A minibinder against peptide deformylase

The starting design was a helical minibinder of 73 residues, and its target was peptide deformylase from Thermodesulfobacteriota. Every structure and binding effect described here was a computational prediction, not a measurement.

Target sequence: MSKRKIRILGDPVLRETAKPVSEIDGELQSLIDDMAETMYEAKGLGLAANQVGELKRLFVLDLKQREGSPELLVFINPEIVEAEGEIVEEEGCLSIPGYSAKVKRKAKVLVKALDREGNPFEMELEGLGAKAIQHELDHLNGRLYIDYLSPLKKNLFKRWWKKHRPK

Starting binder: MSEEERARRRIREAFYKAQDAADAARESSGERKARYKAQLRGYVAEMKRLADEHGAPPRMDPEEFLEVLEDVD

This is the structural model for those sequences.
């Protein structure tokens, strides 16, 4: 099977901390391929391994797919090493279908990771890219964007989710 | 962008603005609190008006939404 099932809020795996990747082998490459396919089919901007039930510090991202020129990025053992500024933008999540909210994030980040070949790289991102990196890295630490909402906004989300969650 | 897509965006923005006004009201007192409460009610009404005008569903039932936003606890 090449496509993976996207785990939905309520699944305990979304609250687990992913473990560092120590070996980049064929199994990991298959997972990366499956995650990319899953992300593209769902028309997601990114996907973290936790969202497909795999507790590995890995996510995939494609900031250019909606511009008609897809370019898959793979982040293994990612770490934000610098962050500055702030933006407040609308966020959604494939694991929380049908909802969106405004979330404050750092406006610019410097991320370091391994690519799928195991080569270290650094990447500076801002705006949409900075938001996406922070969103996906949070998944690896068991955090969801709804965690940042004010108490009132969290209560509103909980009432909405109770009525609209997939069964 | 179609008229329908533009209407849905405006409904969504009113939904967000009502929430921000409610948070501001909870952090305020006196006349400032009253002003924010008036703002949140205005945004909920705008969300309802847009939904009705365009035959589009609101993000949440306006009366339920207002009830949640005005709950001080």
């Amino acid at each position: 099977m090449s496509k993976r099932k996207i785990r939905i809020l309520g699944d305990p795996v979304l609250r687990e901390t992913a473990k560092p990747v120590s070996e980049i082998d064929g199994e990991l490459q298959s997972l990366i391929d499956d995650m990319a396919e899953t992300m593209y089919e769902a028309k997601g901007l990114g996907l973290a391994a936790n969202q497909v039930g795999e507790l590995k510090r890995l996510f995939v991202l494609d900031l250019k797919q909606r511009e008609g020129s897809p370019e898959l990025l793979v982040f293994i053992n990612p770490e934000i090493v610098e962050a500055e500024g702030e933006i407040v933008e609308e966020e959604g999540c494939l694991s929380i279908p049908g909802y969106s909210a405004k979330v404050k994030r750092k406006a610019k980040v410097l991320v370091k990771a391994l690519d799928r070949e195991g080569n270290p790289f650094e990447m500076e991102l801002e705006g949409l890219g900075a938001k996406a990196i922070q969103h996906e890295l949070d998944h690896l630490n068991g955090r969801l964007y709804i965690d940042y909402l004010s108490p009132l906004k969290k209560n509103l989300f909980k009432r909405w989710w109770k009525k609209h969650r997939p069964k | 962008m179609s008229e329908e897509e533009r209407a849905r965006r405006r409904i969504r923005e009113a939904f967000y603005k009502a929430q921000d006004a409610a948070d501001a009201a909870r952090e305020s007192s006196g006349e400032r609190k009253a002003r924010y409460k008036a703002q949140l009610r205005g945004y909920v009404a705008e969300m309802k008006r847009l939904a009705d005008e365009h035959g589009a569903p609101p993000r949440m039932d306006p009366e339920e939404f207002l009830e949640v936003l005005e709950d001080v606890d």

Residues numbered 90 and above are the target's, and the rest are the binder's unless stated otherwise. Binder helix 1 spanned two regions of the target. At a patch of strand and loop, Arg12 paired with Glu90 and Glu13 with Lys102, while Tyr16 hydrogen-bonded to Glu90 and Ser100. At the start of a target helix, Asp20 and Asp23 formed salt bridges with Lys153. Along that helix, loop residue Met60 and helix 3 residues Phe65, Val68 and Leu69 covered a hydrophobic surface formed by Leu152, Leu156 and Trp160. Each mutant was made from the best design so far, the incumbent, and compared with it.

1. Carrying Tyr16 to Trp and Lys33 to Arg, the binder was impaired in predicted binding relative to the start. Trp16 still lay against Glu90, Ala101 and Lys102 but lacked tyrosine's hydrogen bonds, and the Glu13 salt bridge disappeared. Position 33, in helix 2, made no lasting target contact, so the tryptophan was the likelier cause.

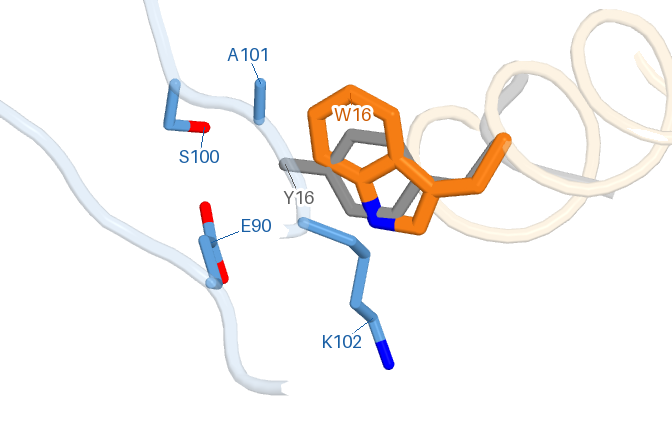
Tyr16 to Trp beside Glu90, Ser100, Ala101 and Lys102, with the old side chain gray, the new one orange and target residues blue. Only one of the repeated predictions is pictured each time, with dashes for its possible hydrogen bonds; the text follows the consensus of the predictions, so the two can differ.

2. What Asp20 to Gly and Arg59 to Lys did was sharply reduce predicted binding. No reliable placement of the binder emerged. Glycine removed a partner of Lys153 and may have loosened helix 1, whereas loop residue Arg59 had only grazed the target, but the edits were not separated.

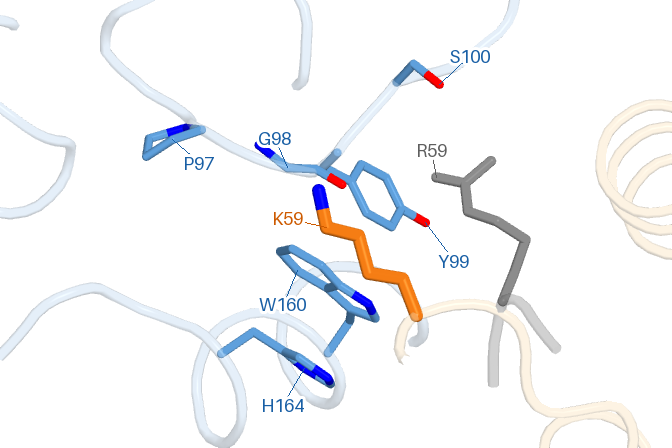
Arg59 to Lys, overlaid on the incumbent's pose, near Tyr99, Ser100 and Trp160.

3. With Phe15 to Trp and Val68 to Gln, the modelled association seemed to deteriorate. The binder changed pose, setting Trp15 of helix 1 against the target's Gly10, Asp11 and Pro12. Position 68 left Leu156 and Arg159 for Arg165 and the backbone of the target's Leu9.

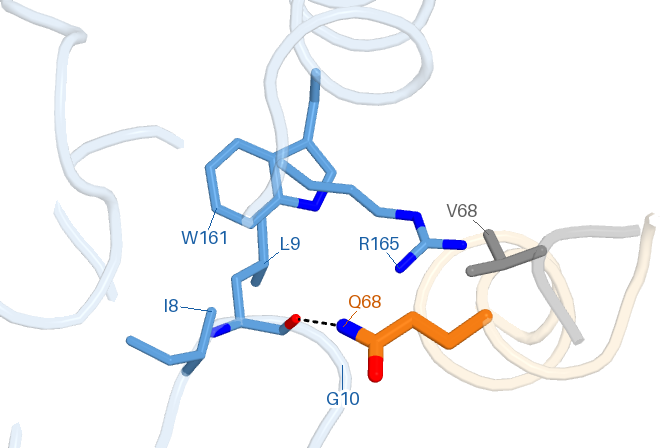
Val68 to Gln, with the old binder overlaid on the new pose, near target residues Leu9, Gly10 and Arg165.

4. Carrying Arg32 to Glu and Asp71 to Asn, the binder was improved in predicted binding and became the incumbent. Neither position, in helix 2 and a loop respectively, held a steady target contact before or after. Arg59 now rested on Tyr99 and Trp160, but the contacts did not explain how the edits helped.

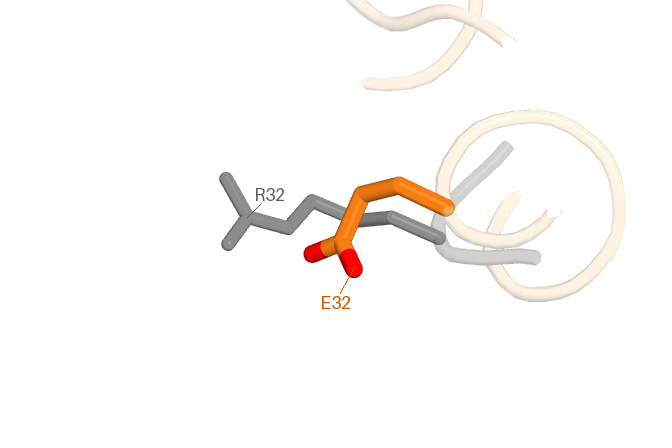
Arg32 to Glu, with no target residue near enough to draw.

5. Leu69 to Asp, by itself, greatly reduced computed binding. Leucine had rested against Leu152, whereas aspartate found no stable partner and the binder adopted another pose. A carboxylate is costly to strip of water and was probably ill suited to this hydrophobic surface.

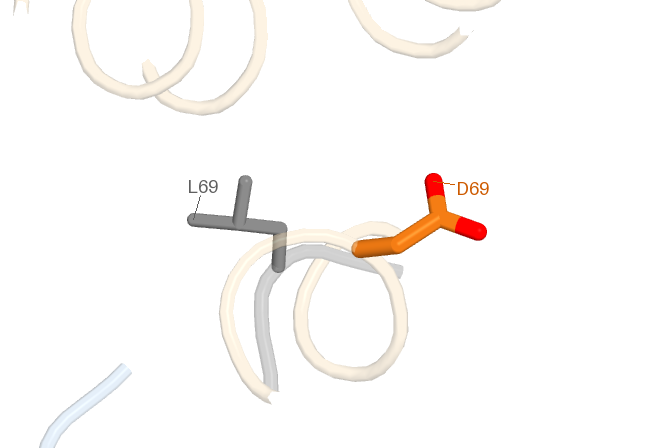
Leu69 to Asp, with the old binder overlaid on the new pose and no target residue near enough to draw.

6. With Arg12 to Asn and Ala56 to Leu, the modelled association seemed to improve, and both edits were kept. Asn12 hydrogen-bonded to Glu90, while Arg59 left Tyr99 and Trp160 to take over the salt bridge. Phe15 gained contact with Leu156, and Met60 with Trp160. Loop residue Leu56 had no steady target contact, so the exchange around Glu90 offered the more plausible explanation.

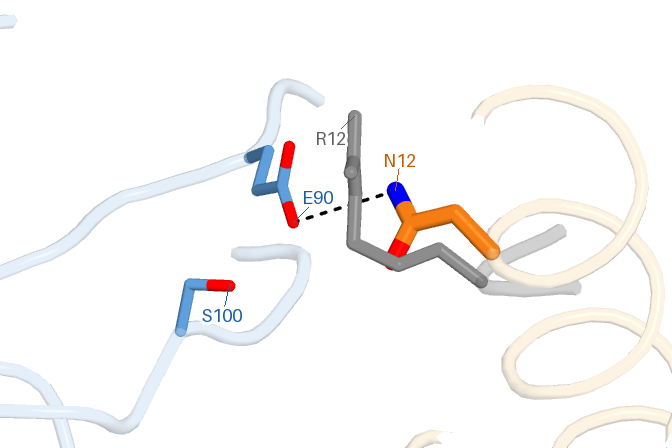
Arg12 to Asn beside Glu90 and Ser100.

7. Carrying Gln19 to Glu and Arg59 to His, the mutant was severely impaired in predicted binding. Glu19, in helix 1, preserved the packing against Lys153 and Leu156. His59 touched Tyr99 and Trp160 but gave up the Glu90 salt bridge and a hydrogen bond to the Ser100 backbone. Shorter and mostly neutral, histidine probably could not stand in for arginine.

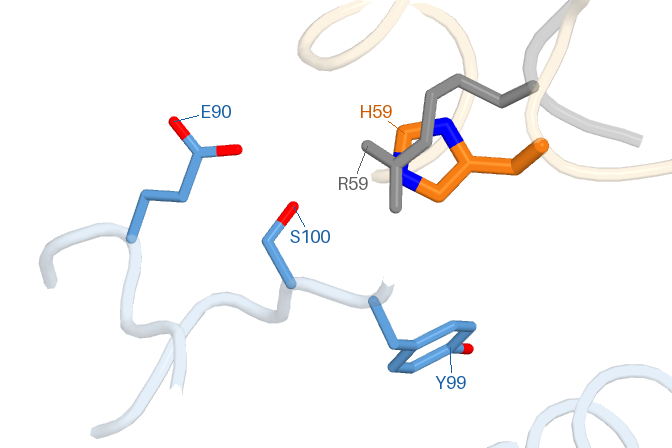
Arg59 to His beside Glu90, Tyr99 and Ser100.

8. What Asp23 to Ser and Arg59 to His did was cut predicted binding steeply. Asp23 had engaged Ser150 and Lys153, but serine merely brushed Leu152. His59 again lacked the bridge to Glu90. Charge pairing thus suffered in both regions of the site, and either loss could have mattered.

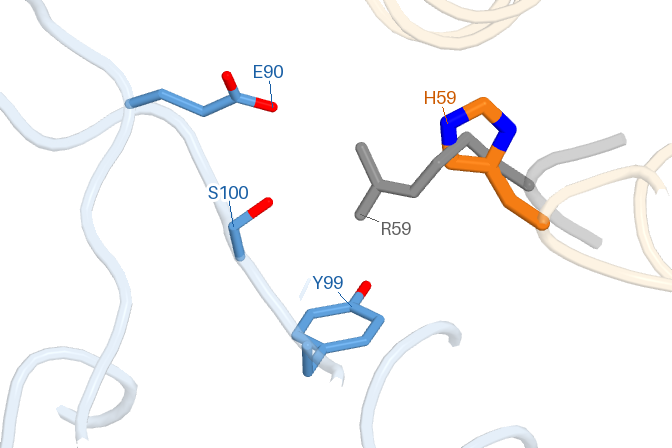
Arg59 to His near Glu90, Tyr99 and Ser100.

9. With Asn12 to Tyr and Asp23 to Lys, the computed association seemed to deteriorate drastically, leaving no dependable pose. Lysine would place a positive charge by Lys153, and tyrosine might crowd Glu90, though both explanations rested on the incumbent's geometry.

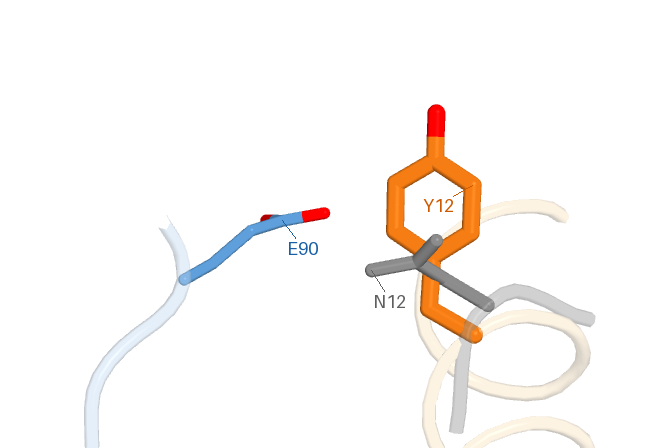
Asn12 to Tyr, overlaid on the incumbent's pose, beside Glu90.

10. Carrying Phe65 to Met alone, the binder surpassed the incumbent in predicted binding and replaced it. Methionine kept the contact with Leu156, and the gains appeared around it: Met60 reached Arg159, Glu67 formed a salt bridge with that arginine, and Val68 met Asn155. A flexible chain in place of a rigid ring may have let helix 3 settle more closely.

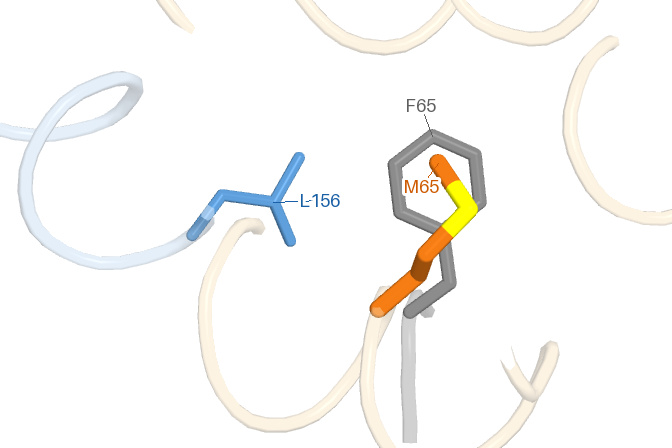
Phe65 to Met beside Leu156.

11. The effect of Val68 to Tyr was to reduce predicted binding. Tyrosine retained valine's packing and added hydrogen bonds to Asn155 and the Leu152 backbone. However, the salt bridges from Arg59 to Glu90 and from Glu67 to Arg159 were lost, suggesting that accommodating the ring cost more elsewhere than it gained locally.

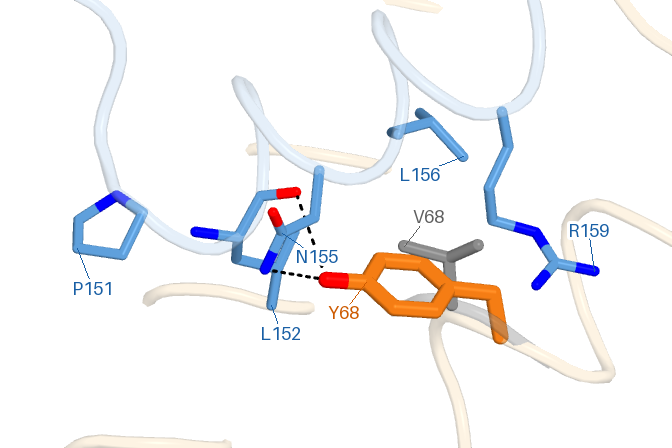
Val68 to Tyr among Leu152, Asn155, Leu156 and Arg159.

12. With Ala22 to Phe and Val72 to Trp, the modelled association seemed to worsen greatly. Both positions, in helix 1 and the terminal loop, went from skimming Leu152 to lying against it. Meanwhile Asp20 lost its bridge to Lys153, Tyr16 a hydrogen bond to Ser100, and Phe15 its contact with Leu156. The added bulk may have displaced helix 1.

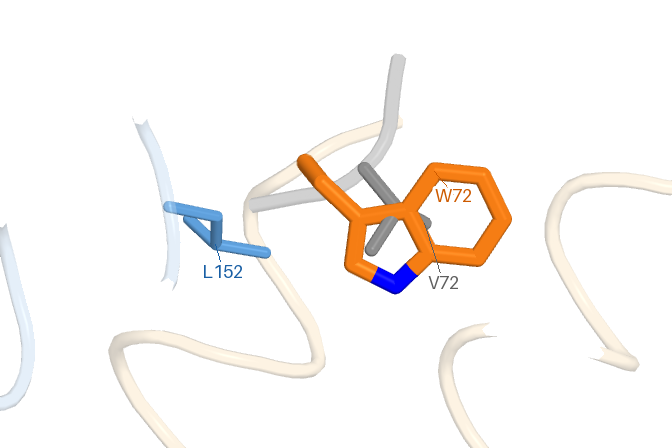
Val72 to Trp beside Leu152.

13. Carrying Asp23 to Val and Val68 to Tyr, the binder fell far below the incumbent in predicted binding. Val23 touched Lys153 but could neither pair with its charge nor hydrogen-bond to Ser150. The Glu67 bridge again disappeared, and Met65 left Leu156. Since Tyr68 alone had done less harm, losing Asp23 probably deepened the decline.

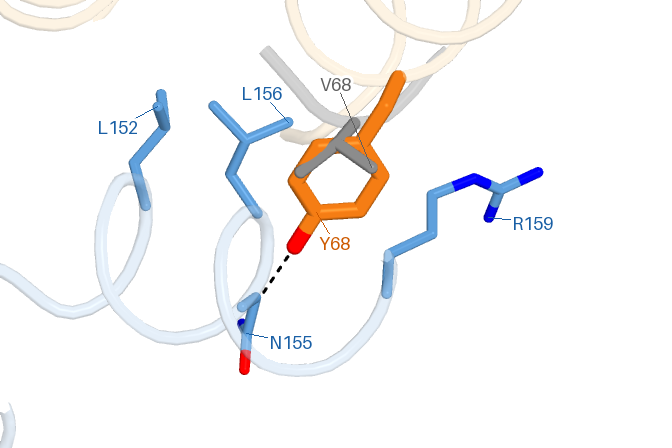
Val68 to Tyr near Leu152, Asn155, Leu156 and Arg159.

14. What Asn12 to Arg and Glu64 to Gln did was lower computed binding. Arg12 recovered its bridge to Glu90, but Tyr16 and Arg59 lost their hydrogen bonds to the Ser100 backbone. In helix 3, neutral Gln64 forfeited the salt bridge that glutamate had made with Lys163. Either edit could have been responsible.

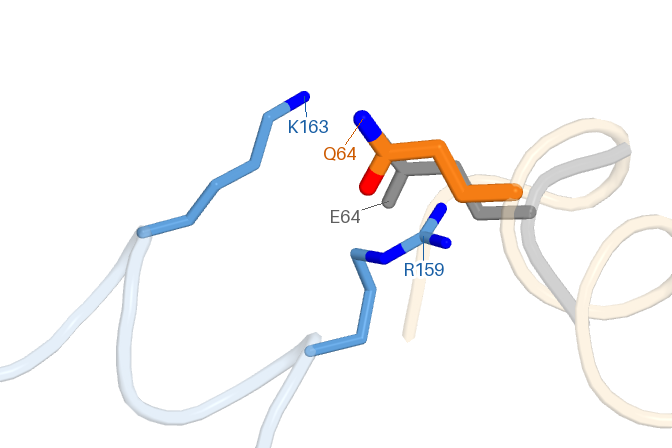
Glu64 to Gln beside Arg159 and Lys163.

15. With Gln19 to Arg and Val68 to Leu, the predicted association seemed to deteriorate severely, and the binder could not be placed with confidence. Both original residues had lain against Leu156. Repulsion between Arg19 and Lys153 was one possible cause, and crowding by the larger leucine another.

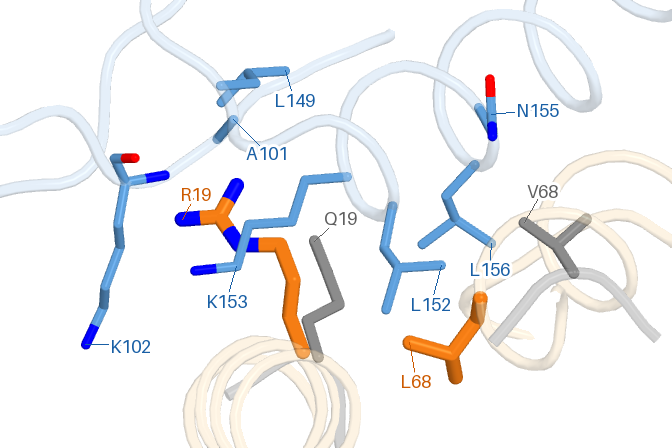
Val68 to Leu and Gln19 to Arg, overlaid on the incumbent's pose, near Leu152, Lys153, Asn155 and Leu156.

16. Carrying Met65 to Glu, the binder was heavily impaired in predicted binding and had no credible pose. Phenylalanine and methionine had both offered Leu156 a nonpolar surface. Glutamate is close to methionine in size, so its charge was the likely difficulty.

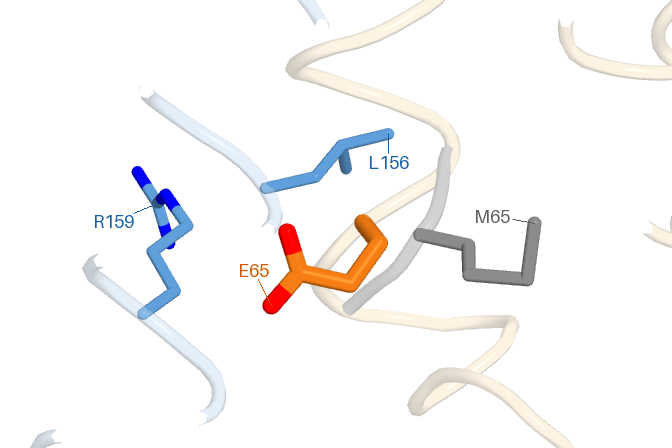
Met65 to Glu beside Leu156 and Arg159.

17. What Tyr16 to Gln did was weaken predicted binding. Glutamine held on to Glu90 but relinquished Ser100, Ala101 and Lys102, and Arg59 lost its links to Glu90 and Ser100. A new bridge from Asp20 to Lys102 did not compensate. Taken with the tryptophan mutant, this suggested that both ring and hydroxyl mattered.

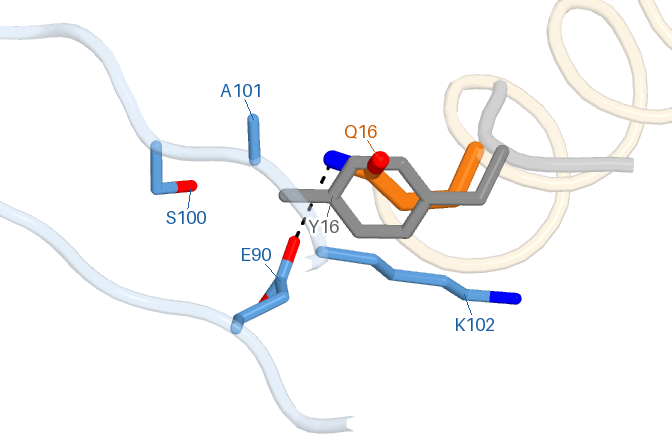
Tyr16 to Gln beside Glu90, Ser100, Ala101 and Lys102.

The best design overall was mutant 10, which carried Arg12 to Asn, Arg32 to Glu, Ala56 to Leu, Phe65 to Met and Asp71 to Asn. Its predicted binding was far better than that of the start, and its interface was modelled with confidence.

Final binder: MSEEERARRRINEAFYKAQDAADAARESSGEEKARYKAQLRGYVAEMKRLADEHGLPPRMDPEEMLEVLENVD

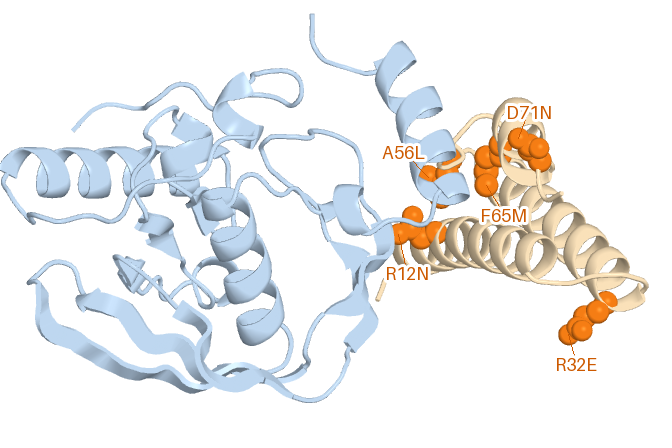
The final complex, with the target pale blue, the binder pale orange and side chains that differ from the start as orange spheres.

At the target's strand and loop patch, the predictions favored a polar network around Glu90 and Ser100, built from asparagine at binder position 12, tyrosine at 16 and arginine at 59. Around Lys153 they favored aspartates at 20 and 23, with glutamine at 19. Several of these preferences rested on paired edits and were correspondingly less certain.

Along the target helix, the predictions favored nonpolar side chains around Leu156: Phe15, flexible Met60 and Met65, compact Val68 and Leu69. At the rim, acidic Glu64 and Glu67 met Lys163 and Arg159. The changes to avoid were negative charge at binder positions 65 and 69, positive charge facing Lys153, and added aromatic bulk at 68 or at 22 and 72 together, where new local contacts came at the expense of established salt bridges.